A lone tyrosine sits among the leucines, methionine and arginines of a mostly helical site on the DUF2383 domain-containing protein from Marinobacterium, the target of this 75-residue minibinder. All structures, and all judgments of whether a substitution strengthens, weakens or preserves binding, are computed rather than measured.

Target sequence: MLEARDSQVVNELIAVCVDGARFYETAAREVEDSELRILFREMGSTRQTIAEALAHKLKELGYEPDISGTLAGRMKQLYTELRARLADNGDQRYIADLESLEANALHDFKLSTHKVKSTRVAQELANHLATIQLSHDQLRALKQTRLDRI

Starting binder sequence: DERRERLREAFRRAMRAAVEESGTDDPDDVLDLLGRLLESILRSLDDSSSSEEKLFVIDTFFEVMPDFFLELLDN

Backbone model:
């Protein structure tokens, strides 16, 4: 039986992933560069898949997943959208803010992997770390490459 | 800054009025409502308004939002 503390930690990570998926979906609609649209759709899909995997794990263990995301995440997304529309380089704004979002997600997953008491849950979280690390590395590299073009 | 403080107060009043008119207290609905309010405010600025002025409006609105939600949730 999963402890209530562990289920709360997993739900917080589900929220991180839902916020990220929604943010990527909006970014894909708003950016001008077609290659960024494709990349952001793929990254959003990956975040959604992680959220669904964690939600499925909670359901298997008798807990109700919360897939609504957070109010703070929606506020940050709206803020970025409006700032990017007024920026000279709106695509760069999305890249920078999504890189920051991925850095925070990576931190939260690493911390949670050590925090949960269930070995099975810790392994599940750790299985997603490589994917999140890759996403963060891609955005960081893209952020740097596009700054160099300016 | 007196200008920023006056704008904060104006935004608080506008947010409060919009929520009261809508009749909702669901935080997700309120966020959607406030997003539409801000977009309406930005449209009312004419096209000659500088990007800097529009960014000042956006930044100020988002400074008020978290405190507004805290007040709303306390009720």

The binder meets the site with its second helix (D28, L31, D32, L38) and its third (K54, L55, I58, D59, F62, F69). Each candidate is made from, and compared with, the best design so far, called the incumbent.

With L31D/L55W in place, the binder is predicted to bind the target far worse. In the incumbent, L31 rests against target L71, R74 and M75, and binder L55 against target R83 and L86. The candidate cannot be placed reliably on the target. A carboxylate in a largely nonpolar patch and a bulky indole are both plausible liabilities, but their effects are not separated.

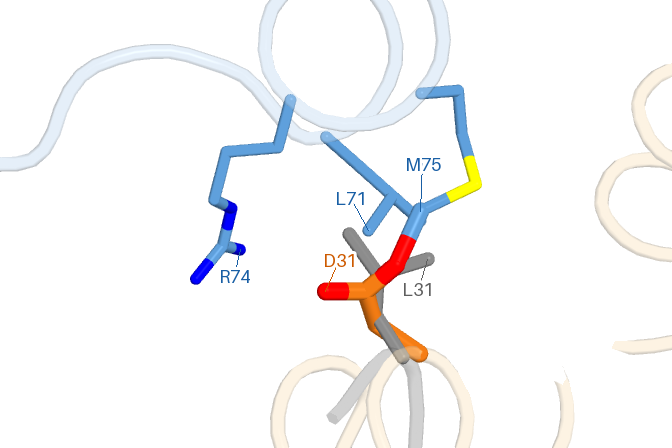
Binder substitution L31D with target L71, R74 and M75, showing the old side chain in gray, the new one in orange and target residues in blue. Throughout, dashed lines are the polar contacts of just the one model drawn; the description keeps to bonds found in a majority of the models.

Should S22A be adopted, the target is expected to be held about as tightly. Position 22 lies in the binder's first helix, where neither serine nor alanine keeps a consistent contact with the target. That probably explains why losing the hydroxyl matters so little. The starting design remains the incumbent.

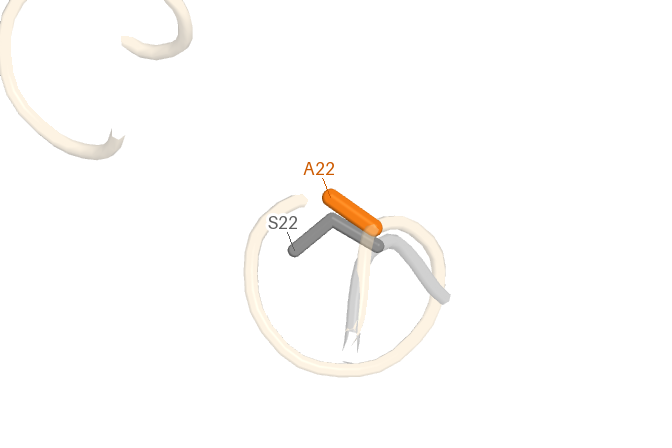
Binder substitution S22A, with no target residue near enough to be drawn.

The D28E/M65I candidate, set against the incumbent, is a weaker binder in the prediction. Binder E28 keeps the packing and salt bridge that aspartate makes with target R74. On the binder's third helix, I65 presses against target M75, which M65 only grazes, and M75 gains contact with binder P66 while losing binder F69. That rearrangement or the more flexible glutamate could be responsible, and neither substitution is kept.

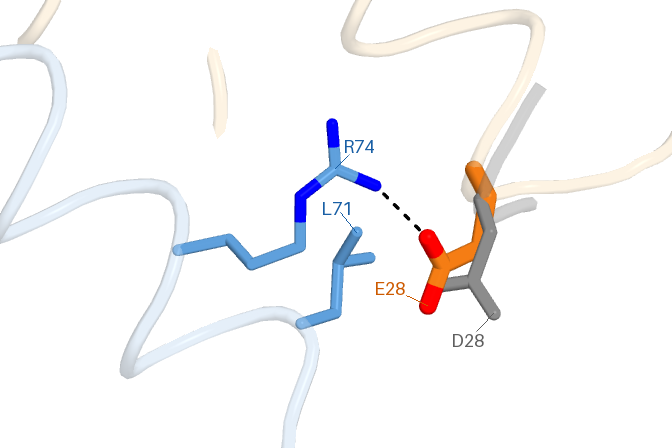
Binder substitution D28E with target L71 and R74.

When F62N/F69S is introduced, the modelled complex is much weaker. Binder F62 ordinarily covers target L78, Y79 and L82, while binder F69 covers target L71 and M75. With small polar side chains replacing both rings, no dependable binding arrangement emerges, presumably because too much nonpolar contact is lost.

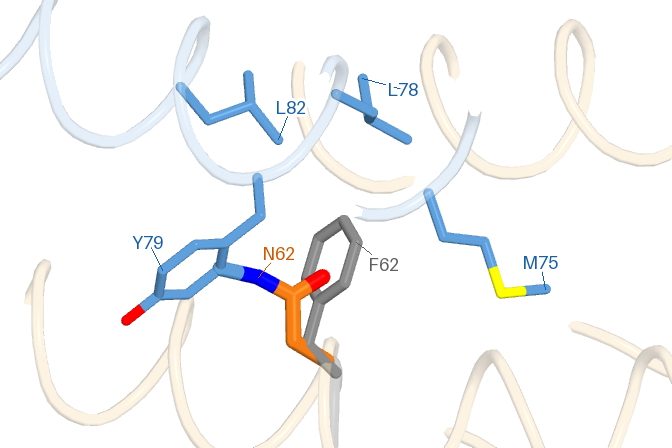
Binder substitution F62N with target M75, L78, Y79 and L82.

Against the target, the D59E candidate is predicted to perform far worse than the incumbent. Binder D59 forms a hydrogen bond with target Y79 and a salt bridge with target R83. Glutamate keeps the charge and adds just one methylene, yet the binder's placement becomes uncertain. This suggests that the polar pairing depends on the shorter reach of aspartate.

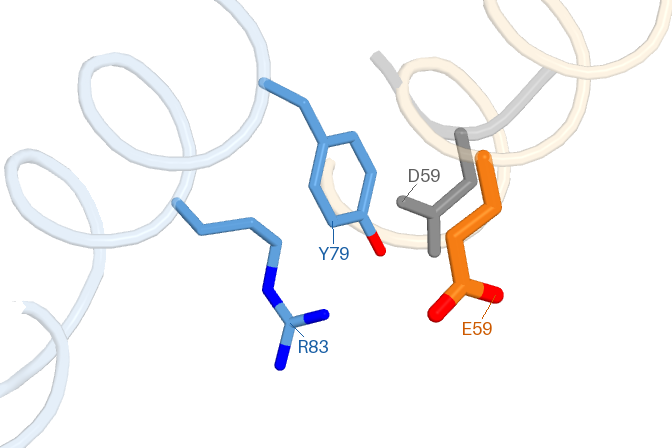
Binder substitution D59E with target Y79 and R83.

Within the binder, D28F/L70E increases predicted affinity for the target. Binder position 28 gives up its salt bridge with target R74, but the new ring lies against target T70, L71 and R74. Elsewhere, binder E39 gains a salt bridge with target R85. Binder position 70, on the third helix, has no sustained target contact before or after. Broader packing by F28 is therefore the likelier explanation, although it is not tested alone. Both substitutions are carried forward.

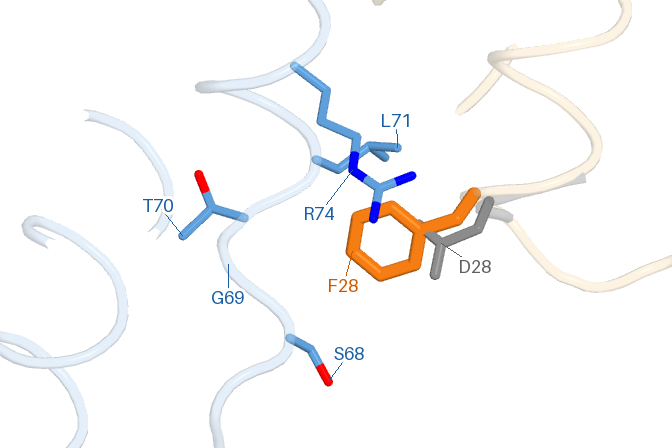
Binder substitution D28F with target S68, G69, T70, L71 and R74.

With L31F in place, the binder is expected to bind the target better. Phenylalanine retains the leucine's contacts with target L71, R74 and M75 and also reaches target L78. The larger side chain appears to fill more of the nonpolar surface along the target helix. L31F joins D28F/L70E in the incumbent.

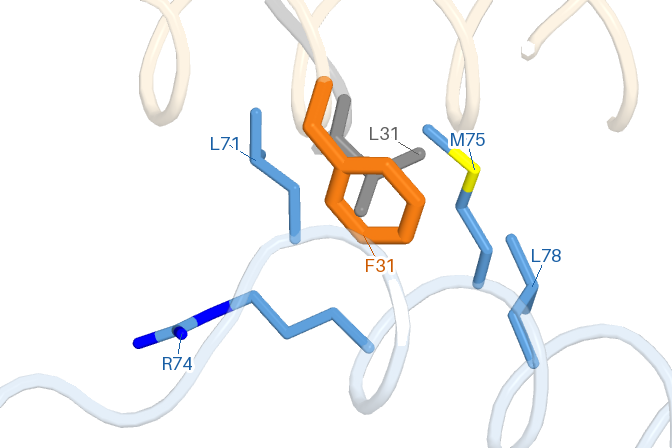
Binder substitution L31F with target L71, R74, M75 and L78.

Should L55W/F69W be adopted, the target is predicted to be held much more weakly. Binder L55 meets target R83 and L86 at one end of the site, and binder F69 meets target L71 and M75 at the other. The candidate yields no trustworthy complex. Either indole may be too large, and since L55W again has a partner substitution, its own cost remains unknown.

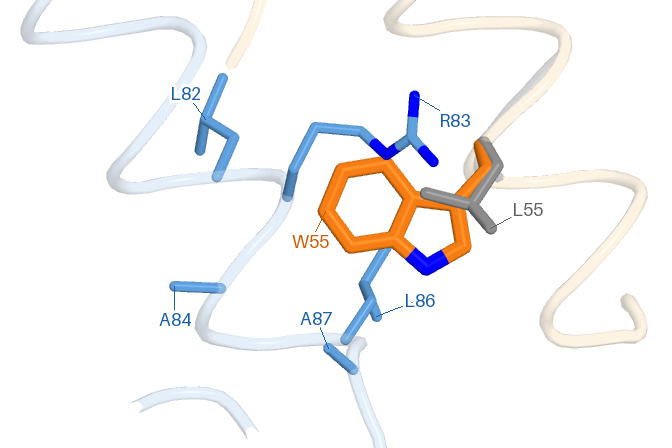
Binder substitution L55W, laid onto the earlier design's pose, with target L82, R83, A84, L86 and A87.

Set against the incumbent, F31V/F62Y is computed to be a weaker binder. Binder V31 still touches target R74 and M75 but loses L71 and L78. Binder Y62 keeps target M75 and Y79, both contacted by the incumbent's F62, but trades L78 and L82 for K76. Binder F28 gains target G69 and binder D32 forms a salt bridge with target R74, while packing is lost between binder D59 and target Y79 and between binder F69 and target L71. Poorer coverage of the target's leucines may explain the decline, and either substitution could contribute.

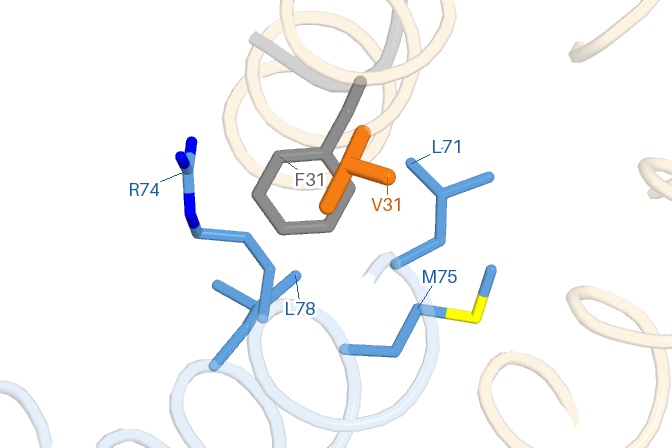
Binder substitution F31V with target L71, R74, M75 and L78.

When L38F/L55S is introduced, the predicted complex is far weaker. Binder F38 contacts target L82, as leucine does, so its extra bulk finds no new partner. Binder S55 only brushes target R83 and L86, which binder I58 now engages, and binder D59 no longer nestles against target Y79. Disturbance around D59 is a possible cause, but the contacts do not show which substitution is responsible.

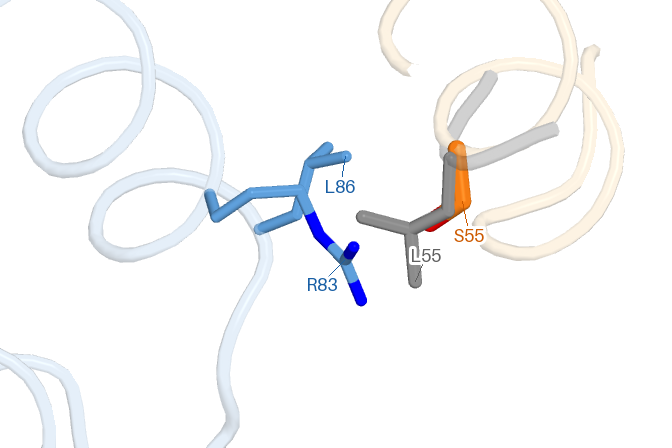
Binder substitution L55S with target R83 and L86.

Against the target, the F62L candidate is expected to perform much worse than the incumbent. Binder F62 spans target M75, L78, Y79 and L82 at the center of the site, and with leucine there the binder finds no well-defined position. Hydrophobicity alone thus seems insufficient, and the size and flat face of the ring probably matter.

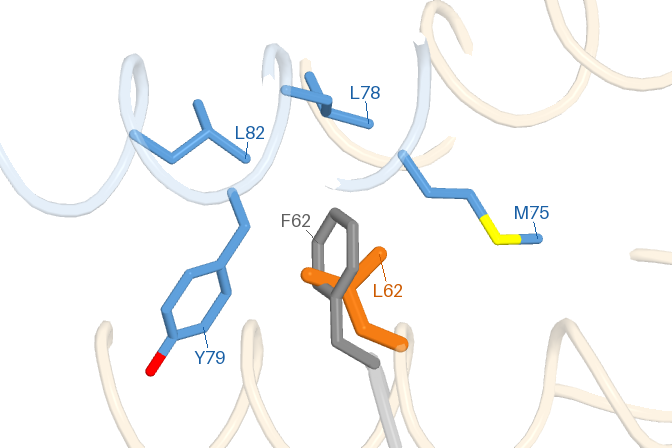
Binder substitution F62L with target M75, L78, Y79 and L82.

Within the binder, F31P/L38R sharply decreases computed affinity. It removes the ring that covers target L71, R74, M75 and L78, along with the leucine that meets target L82, and no credible bound structure results. Proline may distort the binder's second helix, and arginine would bring a charge to a nonpolar contact. Either could account for the loss.

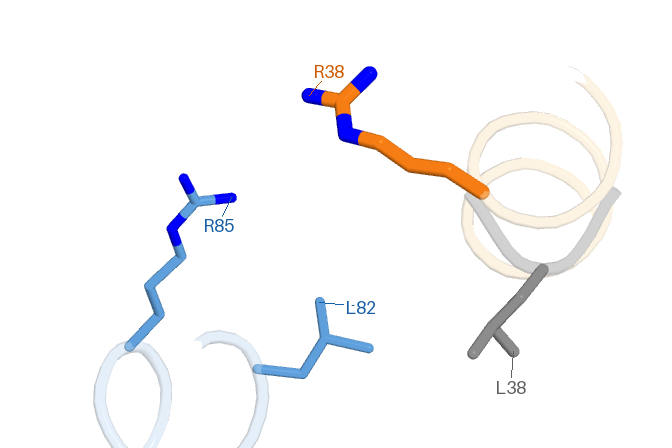
Binder substitution L38R, laid onto the earlier design's pose, with target L82 and R85.

With F62H in place, the binder is modelled as binding far worse. Histidine keeps the contact with target Y79 but loses those with target M75, L78 and L82. A smaller, more polar ring apparently cannot engage these nonpolar neighbors, so aromatic character alone does not seem to suffice either.

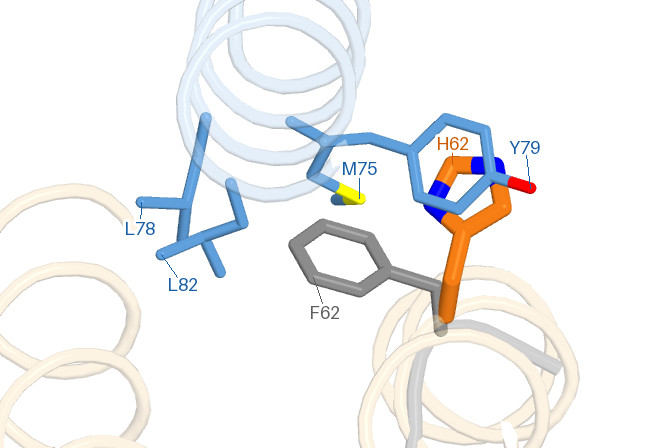
Binder substitution F62H with target M75, L78, Y79 and L82.

Should F28Q/F62E be adopted, a much weaker hold on the target is expected. Binder F28 lies against target T70, L71 and R74, and binder F62 against the nonpolar patch around target Y79. With both replaced, the binding geometry is unresolved. A charge at position 62 is a likely cause, given the results for leucine and histidine, though the share due to F28Q is unknown.

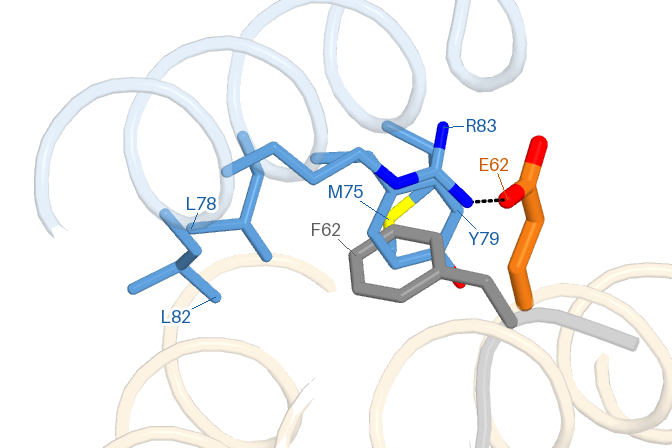
Binder substitution F62E with target M75, L78, Y79, L82 and R83.

The M65A/F69Y candidate, set against the incumbent, is predicted to be a far weaker binder. In this incumbent, binder M65 sits against target M75, which alanine scarcely reaches. Binder Y69 keeps the phenylalanine's contacts with target L71 and M75. Thinner packing around M75, or the cost of bringing a hydroxyl to a nonpolar surface, may contribute, but the contacts do not fully explain so large a drop.

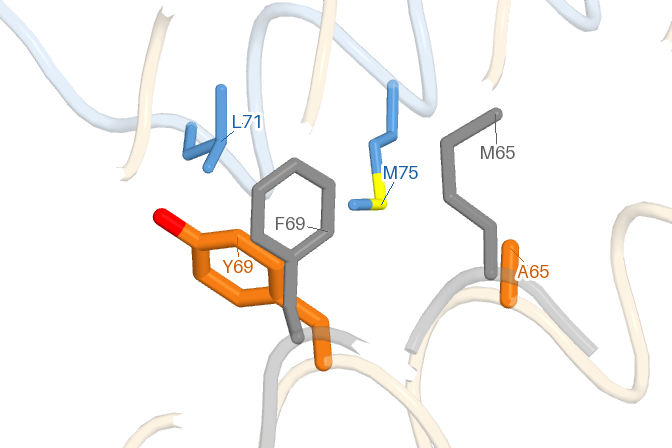
Binder substitutions M65A/F69Y with target L71 and M75.

When S51K/L55A is introduced, the modelled complex is tighter. On the binder's third helix, S51 only skims target L86, whereas K51 forms a salt bridge with D88 in a target loop. Binder A55 gives up most of the leucine's contact with target R83 and L86, while binder I58 gains contact with R83. The new charge pair plausibly outweighs the lost packing, although alanine may also help by making room. Both substitutions are carried forward.

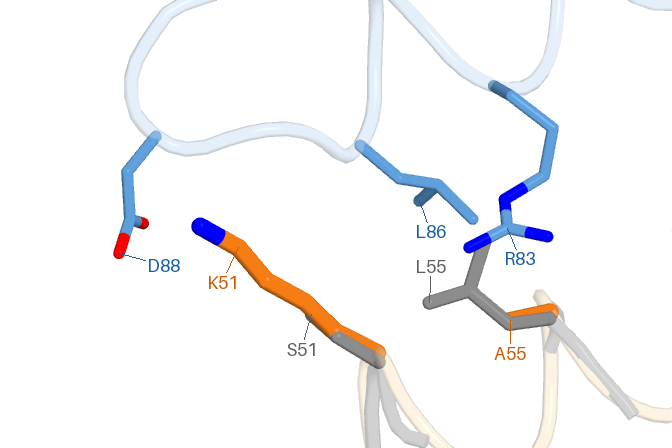
Binder substitutions S51K/L55A with target R83, L86 and D88.

The best design overall carries D28F/L31F/S51K/L55A/L70E. It is predicted to bind far better than the starting design, and its interface is modelled with confidence.

Final binder sequence: DERRERLREAFRRAMRAAVEESGTDDPFDVFDLLGRLLESILRSLDDSSSKEEKAFVIDTFFEVMPDFFEELLDN

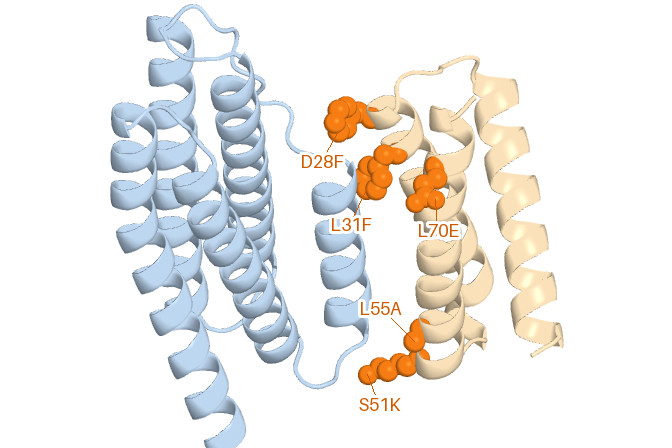
The whole final complex, with the target in pale blue, the binder in pale orange and side chains that differ from the start as orange spheres.

The predictions favor a binder that covers the target's nonpolar stripe, from L71 through M75 and L78 to L82 and L86. On the binder's second helix, phenylalanine suits position 31, where it reaches target L78, and appears to suit position 28, where it meets target L71 and R74 and the loop residues S68 and T70. Binder P27 adds contact with target L71, and binder L38 and L42 with target L82. On the third helix, binder position 62 calls for phenylalanine against target M75, L78 and Y79. Binder M65 and F69 also cover target M75, while binder I58 and K54 extend the packing to target L86.

The favored polar partners are aspartate at binder position 59, for target Y79 and R83, and lysine at position 51, for target D88, the latter tested only together with alanine at 55. The clearest things to avoid in the binder are glutamate at 59 and leucine or histidine at 62, each costly on its own. Evidence from paired substitutions also argues, less directly, against small, charged or helix-breaking residues at 31, phenylalanine or arginine at 38, tryptophan at 55, and replacement of M65 or F69.